The target is the HTH arsR-type domain-containing protein of Anaerolinea thermolimosa.

Target sequence: MITFMDANISSEPVAISTLSVFFDAIGQPTRLKILLTIGKGEACVCHLESRLGIRQAVISQHLMVLRDIQLVEAERSGRNIFYHLTHPEIIEPIIRLGEILGIPAEELLSLSQKPYPGCPCPQCNPSENPLLSCARKPSEPNHTHSS

Starting minibinder: QLEFTEEWGRRQMEFAAEQAEWVLEAKKDPEVPPEDVEGAFRQLFYNNIYIAADKEVPKKVRKYIVRQLKELLKKMKDFESYKEVLEELDKLEQ

The two are predicted to dock like this:
């Protein structure tokens, strides 16, 4: 009976799983902040580090999770790798959920505003020498911290 | 808290290799200014050097990342910052 087999192929479990995967990904506070910081535009890793105060290893791992579920893509643009949302239209529902929970839209939207003061990224600090803005050496290894 | 697993390290280095190809392709493109190519080279390596310097990343994973970055760097010797990057990677191997 084809109808019974068609019901077994129903997208009901896939539909719930899709939403569950999405909410699990953005329910993590750091990933939510990253998503809102990218917003409807784009951001490089050094902007995310500067804006959120989060180490690059942590950002890299969260971006890998977001890339795995195709919420974020990376693209080379000029001298930098930038990340953008694959579906920037998800920002509006997130802002609306925040409003329902009593969070002003401006507070959430402020994460994606540029320039961010003191951020060395090429969009916040379009310096003539971009080689220095996001690609400087680590601070000299702090051997004194271990002594 | 996230786990900095060996699989994560492998996938991070696969992504680095992909980015390296973007940089090498940009180097061949006469429409791309040379300073943009050099900047992309530096960003590729220093982003991953910051990761490999992070002591919250397990030592085994950090060593893997450094090894993979040095292998990748062998394909990219014609960059102004090559020697500087190699020196930073050598420091991390200690």
């Amino acid at each position: 009976m084809i109808t019974f087999m068609d019901a077994n192929i129903s997208s009901e479990p896939v539909a719930i799983s899709t939403l569950s995967v999405f909410f699990d990904a953005i329910g993590q506070p750091t990933r939510l902040k990253i998503l809102l910081t990218i917003g409807k535009g784009e951001a490089c890793v050094c902007h995310l580090e500067s804006r959120l105060g989060i180490r690059q290893a942590v950002i890299s791992q969260h971006l890998m999770v977001l890339r795995d579920i195709q919420l974020v893509e990376a693209e080379r643009s000029g001298r930098n790798i930038f990340y953008h949302l694959t579906h920037p239209e998800i920002i509006e529902p997130i802002i609306r959920l925040g409003e329902i929970l009593g969070i002003p839209a401006e507070e959430l939207l402020s994460l994606s505003q540029k320039p961010y003061p003191g951020c060395p990224c090429p969009q916040c600090n379009p310096s003539e020498n971009p080689l220095l803005s996001c690609a400087r050496k680590p601070s000299e290894p702090n051997h004194t911290h271990s002594s | 808290q996230l786990e900095f697993t060996e699989e994560w390290g492998r996938r991070q280095m696969e992504f680095a290799a992909e980015q390296a190809e973007w940089v090498l392709e940009a180097k061949k493109d006469p429409e791309v200014p040379p300073e943009d190519v050099e900047g992309a080279f530096r960003q590729l390596f220093y982003n991953n050097i910051y990761i490999a310097a992070d002591k919250e990343v397990p030592k085994k994973v950090r060593k893997y990342i450094v090894r993979q970055l040095k292998e990748l760097l062998k394909k990219m010797k014609d960059f102004e910052s090559y020697k500087e990057v190699l020196e930073e990677l050598d420091k991390l191997e200690q």

Every structure and effect on binding here is a model's plausible estimate, not a measurement.

Round 1. What does E88K do to the starting binder, our first reference?

Prediction: It is deleterious, so the reference stays. Binder Glu88 rests against target Lys137, whereas Lys88 finds no lasting partner. Repulsion between the lysines is a likely cause.

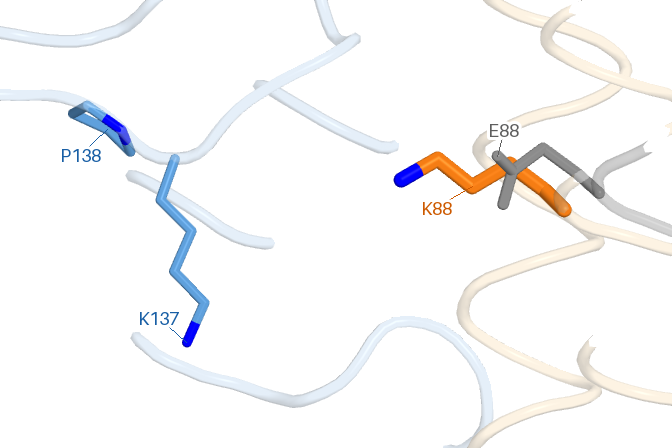
E88K beside target Lys137 and Pro138, with the old side chain gray, the new one orange and target residues blue. The close-ups each come from a single predicted structure, whose polar contacts are dashed; some don't hold up in repeat predictions, and the text doesn't count them.

Round 2. How does E3R/R11Y fare?

Prediction: The pair is neutral and is not kept. Binder position 3 retains its backbone hydrogen bond to target Gln61. Tyr11 still touches target Met64 but trades the salt bridge with Asp68 for a hydrogen bond to Arg67, which may compensate.

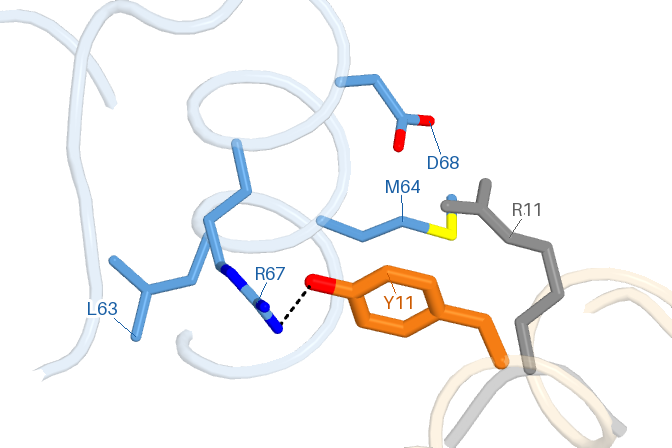
R11Y with target Met64, Arg67 and Asp68.

Round 3. What follows from I51F?

Prediction: Strongly deleterious, and discarded. Binder Ile51 lies against target Gln56 and Ala57. Phenylalanine also reaches Ser60, but binder Tyr50 loses touch with target Gln56, suggesting that the ring disturbs a snug fit.

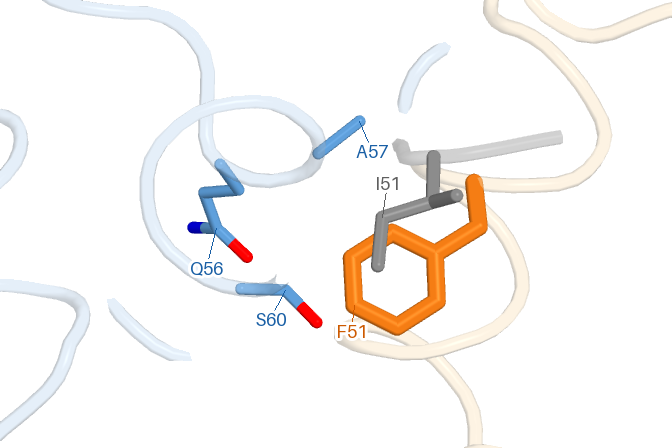
I51F with target Gln56, Ala57 and Ser60.

Round 4. What is the effect of F4W?

Prediction: It is neutral, leaving the reference unchanged. Both rings cover target Ala57, Val58 and Gln61. Tryptophan adds a hydrogen bond to the Ala57 backbone, perhaps offset by the loss of one between binder Gln12 and target Ser60.

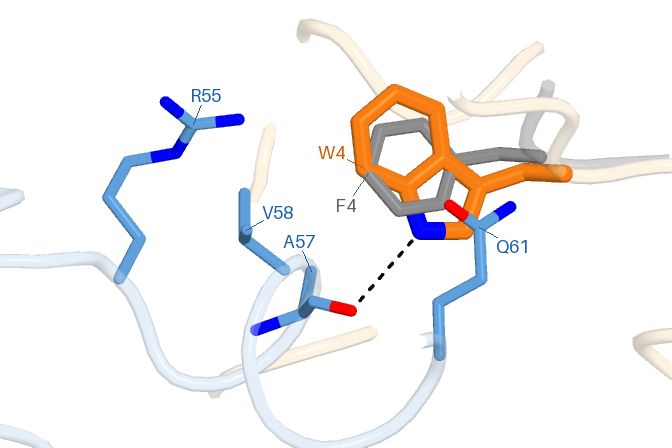
F4W with target Ala57, Val58 and Gln61.

Round 5. How does L2E compare?

Prediction: L2E is beneficial and enters the reference. In the binder's opening loop, Leu2 touches target Gln61 and His62, while Glu2 leans on Val58. Binder Ala26 and Ala40 also meet target Arg76. A charged side chain may suit this spot near the chain end, though the contacts offer no clear explanation.

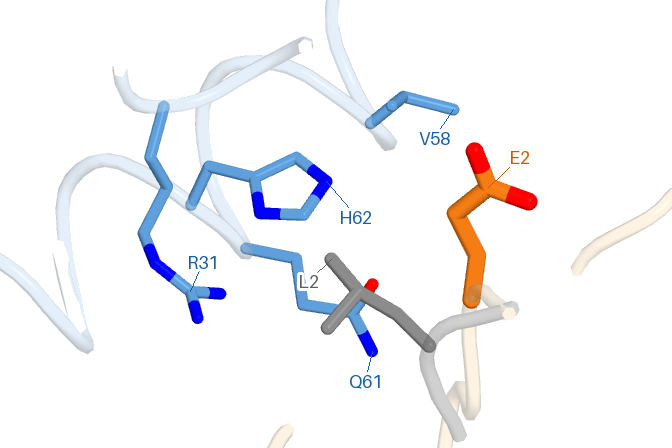
L2E with target Arg31, Val58, Gln61 and His62.

Round 6. What happens with Q12N?

Prediction: The substitution is deleterious and is dropped. Binder Gln12 only grazes target Ser60 and Met64, whereas Asn12 hydrogen-bonds to Ser60. However, binder Ala26 and Ala40 leave target Arg76, and Ala40 loses a backbone hydrogen bond with target Arg79. These distant losses may outweigh the gain.

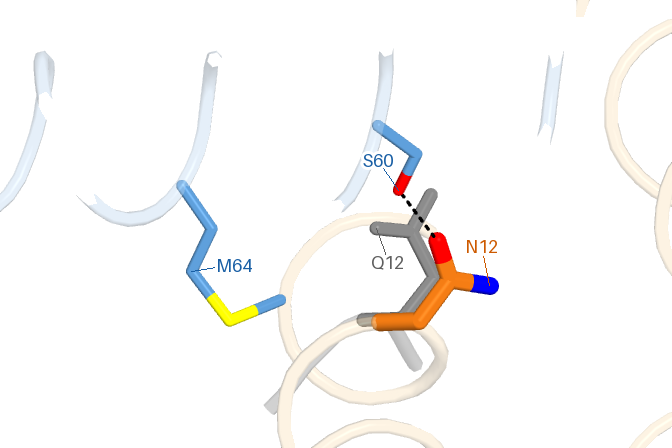
Q12N with target Ser60 and Met64.

Round 7. What does R11M/Q19Y do?

Prediction: Together they are deleterious, so neither is kept. Binder Met11 preserves contact with target Met64 but cannot form the salt bridge to Asp68. Tyr19 stays against target Ile81 and adds a hydrogen bond to the Arg79 backbone, while binder Trp22 loses target Ala74 and Ile81. Either substitution could be responsible.

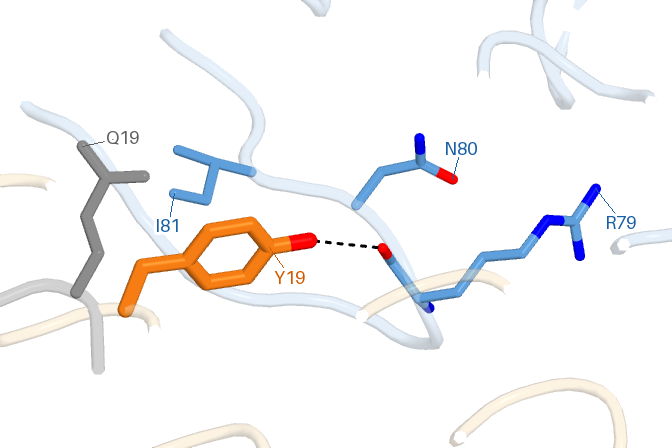
Q19Y with target Arg79, Asn80 and Ile81.

Round 8. What comes of D54Q?

Prediction: The effect is strongly deleterious, and the reference stands. Binder Asp54, in a loop, sits against target Arg55 and Ala57 and forms a salt bridge with Arg55. With uncharged glutamine the binder cannot be placed reliably, suggesting that the charge pair is an anchor.

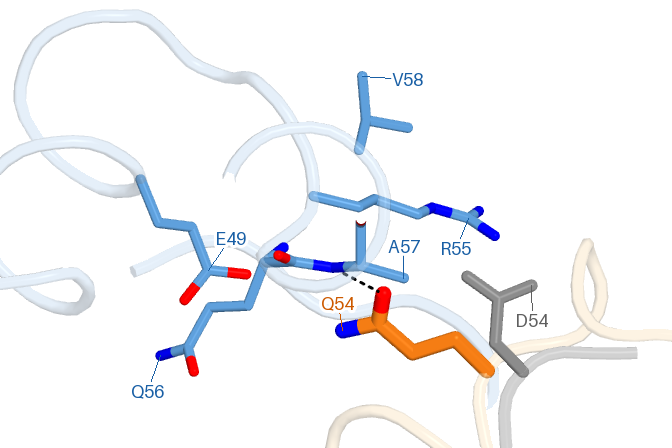
D54Q with target Arg55, Gln56, Ala57 and Val58.

Round 9. How does F15A fare?

Prediction: It is neutral and is not adopted. Binder Phe15 lies across target Arg67, Ala74 and Tyr83, and alanine holds none of these contacts. Binder Trp8 and Gln12 gain hydrogen bonds to target Ser60, possibly making up for the ring.

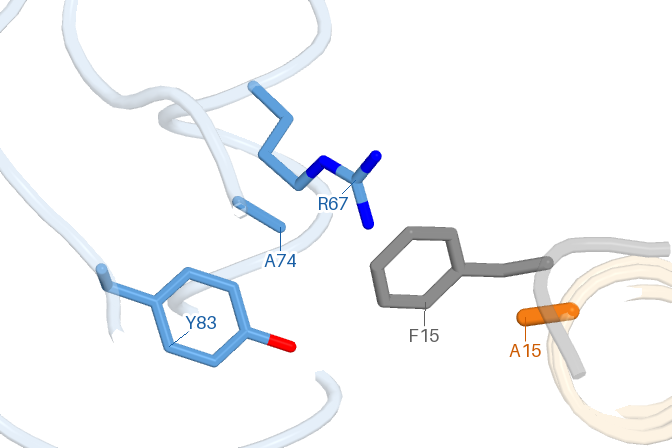
F15A with target Arg67, Ala74 and Tyr83.

Round 10. What is the result of N47Q/D54Y?

Prediction: Deleterious, so the reference holds. Binder position 47 only brushes target Val45 and Gln56 with either amide. Tyr54 touches target Arg55, Ala57 and Val58 but forfeits the salt bridge. That loss is the likelier cause given round 8, although the pair is not separated.

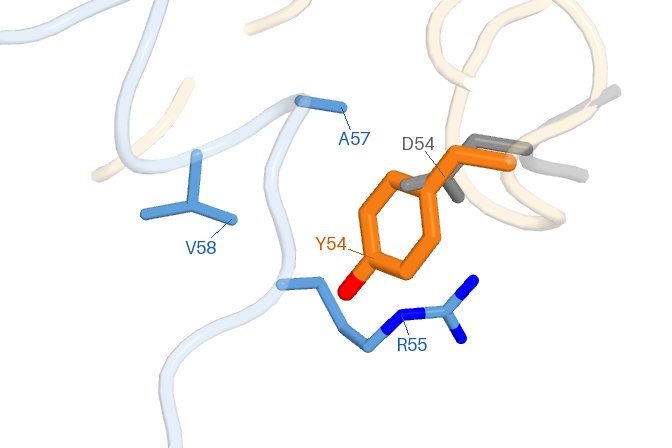
D54Y with target Arg55, Ala57 and Val58.

Round 11. What about W22N?

Prediction: The change is neutral and is set aside. Binder Trp22 covers target Ala74, Glu75 and Ile81, while Asn22 instead hydrogen-bonds to Arg76. A polar contact can apparently replace the large ring here.

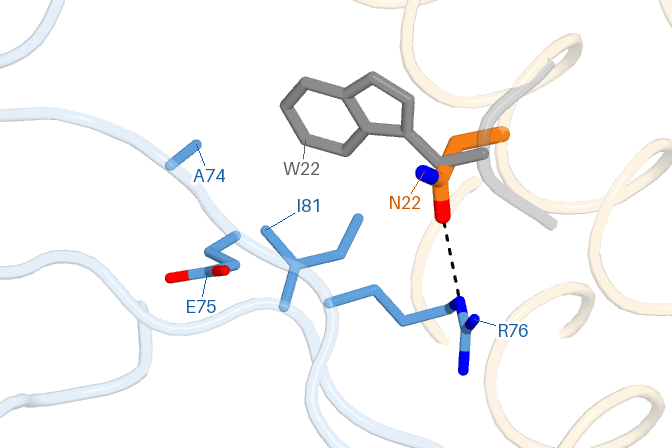
W22N with target Ala74, Glu75, Arg76 and Ile81.

Round 12. How does Y46T/I51A compare?

Prediction: This pair is strongly deleterious and is discarded. Binder Tyr46 spans the target loop from Ala135 to Pro138, which threonine scarcely reaches. Ala51 likewise retains little of isoleucine's contact with target Ala57. Lost packing probably explains the result, but each position's share is unknown.

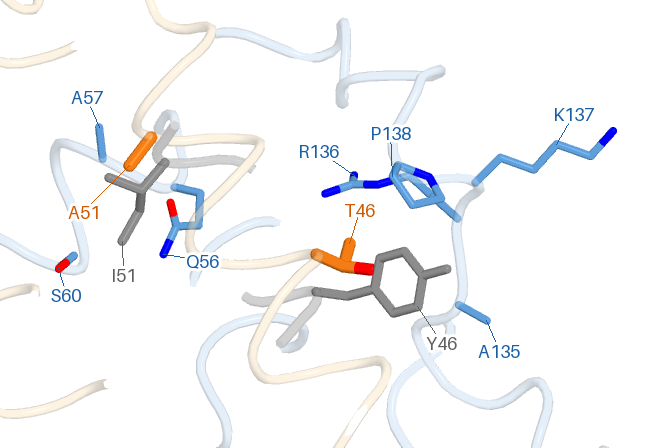
Y46T/I51A with target Gln56, Ala57 and Ala135 through Pro138.

Round 13. What follows from I51L/D54S?

Prediction: The combination is strongly deleterious, and neither substitution is kept. In the reference, binder Ile51 meets target Ala57 and Asp54 pairs with target Arg55. The variant has no trustworthy modelled placement. Losing the charge could suffice, so leucine cannot be judged separately.

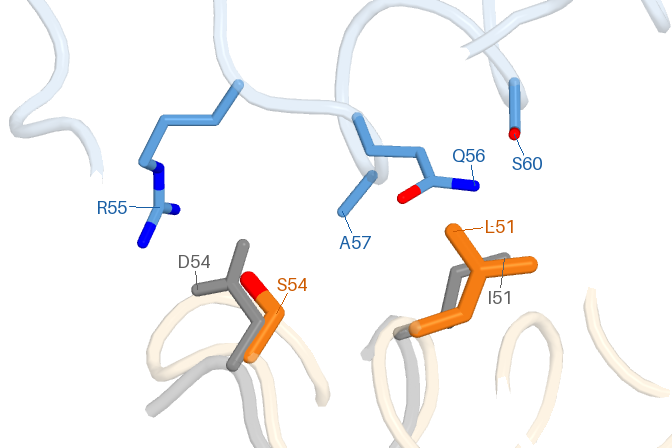
I51L/D54S with target Arg55, Gln56, Ala57 and Ser60.

Round 14. What does E3Q do?

Prediction: It is neutral, and the reference remains. Binder Glu3 hydrogen-bonds through its backbone to target Gln61, which Gln3 only skims. Neither that bond nor the charge seems essential.

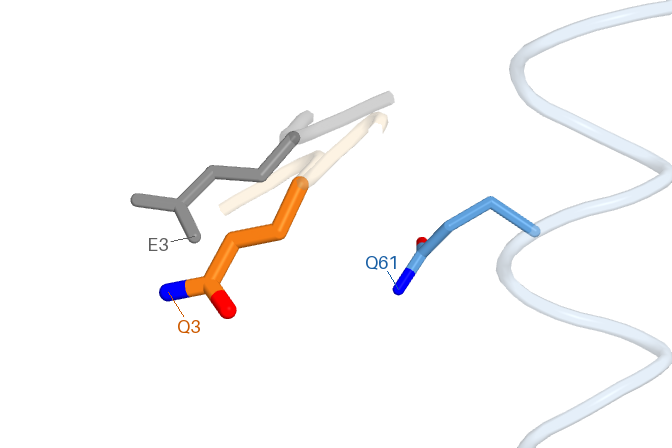
E3Q with target Gln61.

Round 15. What happens with F15Q/N47T?

Prediction: The two are deleterious together and are dropped. Binder Gln15 hydrogen-bonds to target Arg67 but gives up Ala74 and Tyr83, while Thr47 settles against target Val45. Since F15A is tolerated, losing the ring is an incomplete explanation, and the contacts leave the cause open.

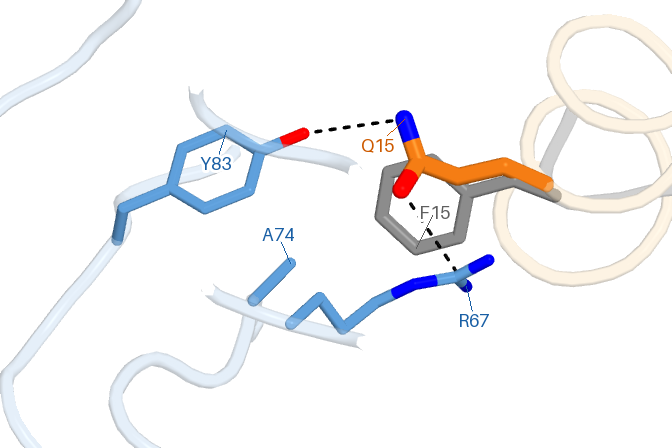
F15Q with target Arg67, Ala74 and Tyr83.

Round 16. How does Y50N fare?

Prediction: A beneficial substitution, it joins L2E in the reference. Like tyrosine, binder Asn50 touches target Gln56 and Pro138 and hydrogen-bonds to the Arg136 backbone. It trades a bond to the Lys137 backbone for one to the Arg136 side chain. Binder Ile51 now reaches target Gln56, and binder Ala53 reaches target Pro138, so the smaller amide may let this helix sit closer.

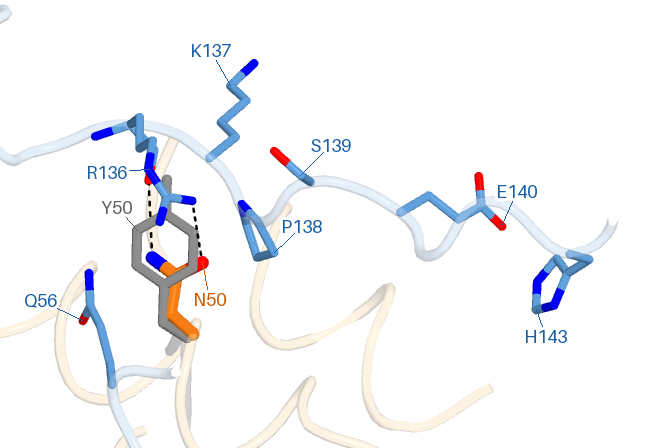
Y50N with target Gln56, Arg136, Lys137 and Pro138.

Round 17. What is the effect of Q19H/N47Q?

Prediction: The pair is beneficial, and both enter the reference. Binder His19 keeps glutamine's contact with target Ile81, and Gln47, like asparagine, only brushes target Val45, Gln56 and Cys134. Elsewhere, binder Trp8 gains a hydrogen bond to target Ser60, and binder Phe15 shifts from target Tyr83 to Ile81. The local contacts do not explain the gain, and neither substitution can be credited alone.

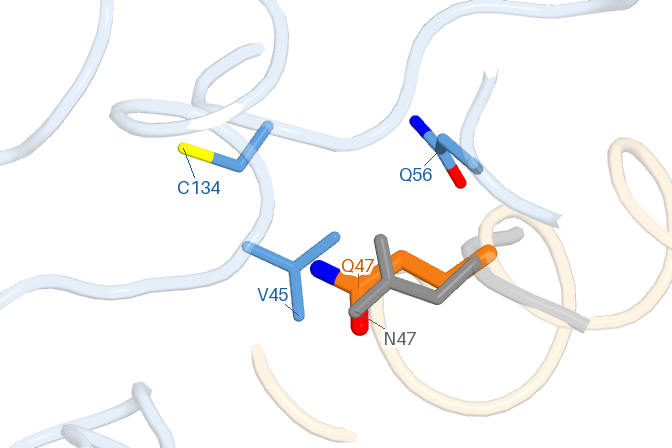
N47Q with target Val45, Gln56 and Cys134.

Round 18. What comes of W8Q/Q43Y?

Prediction: It is deleterious and is not kept. Binder Gln8 still touches target Gln61 and Met64, but hydrogen-bonds to Gln61 instead of Ser60. Tyr43 gives up glutamine's bonds to target Asn80 and the Ser133 backbone, gaining packing against Asn80 and Ile81 and a bond to the Ile81 backbone. The smaller surface at position 8 or the altered bonding at 43 could be the cost.

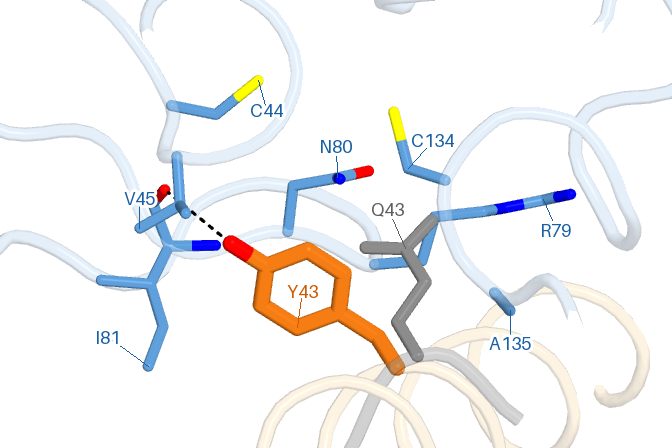
Q43Y with target Asn80, Ile81 and Cys134.

The best design carries L2E/Q19H/N47Q/Y50N. It is predicted to be far better than the start, with a confidently modelled interface.

Final sequence: QEEFTEEWGRRQMEFAAEHAEWVLEAKKDPEVPPEDVEGAFRQLFYQNINIAADKEVPKKVRKYIVRQLKELLKKMKDFESYKEVLEELDKLEQ

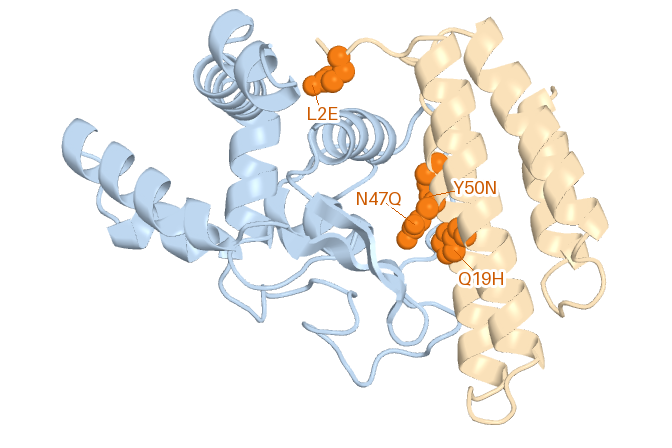
The final complex, with the target pale blue, the binder pale orange and side chains that differ from the start as orange spheres.

The predictions favor a binder that grips target Arg55, Gln56 and Ala57 along with the loop from Ala135 to Pro138. That means aspartate at binder position 54 for the salt bridge, isoleucine at 51 for a close fit, a small hydrogen-bonding amide at 50, and probably a broad ring at 46. Glutamate is preferred to leucine at 2, and histidine at 19 with glutamine at 47 is favored as a pair. Trp8, Arg11 and Gln43 of the binder are worth retaining, on weaker evidence from paired substitutions. Binder positions 3, 4, 15 and 22 tolerate some change.

The predictions argue against removing the charge at binder position 54, putting phenylalanine at 51, shrinking 46 and 51 together, shortening Gln12 to asparagine, or placing lysine at 88 opposite target Lys137. An added hydrogen bond or contact does not by itself signal better predicted binding.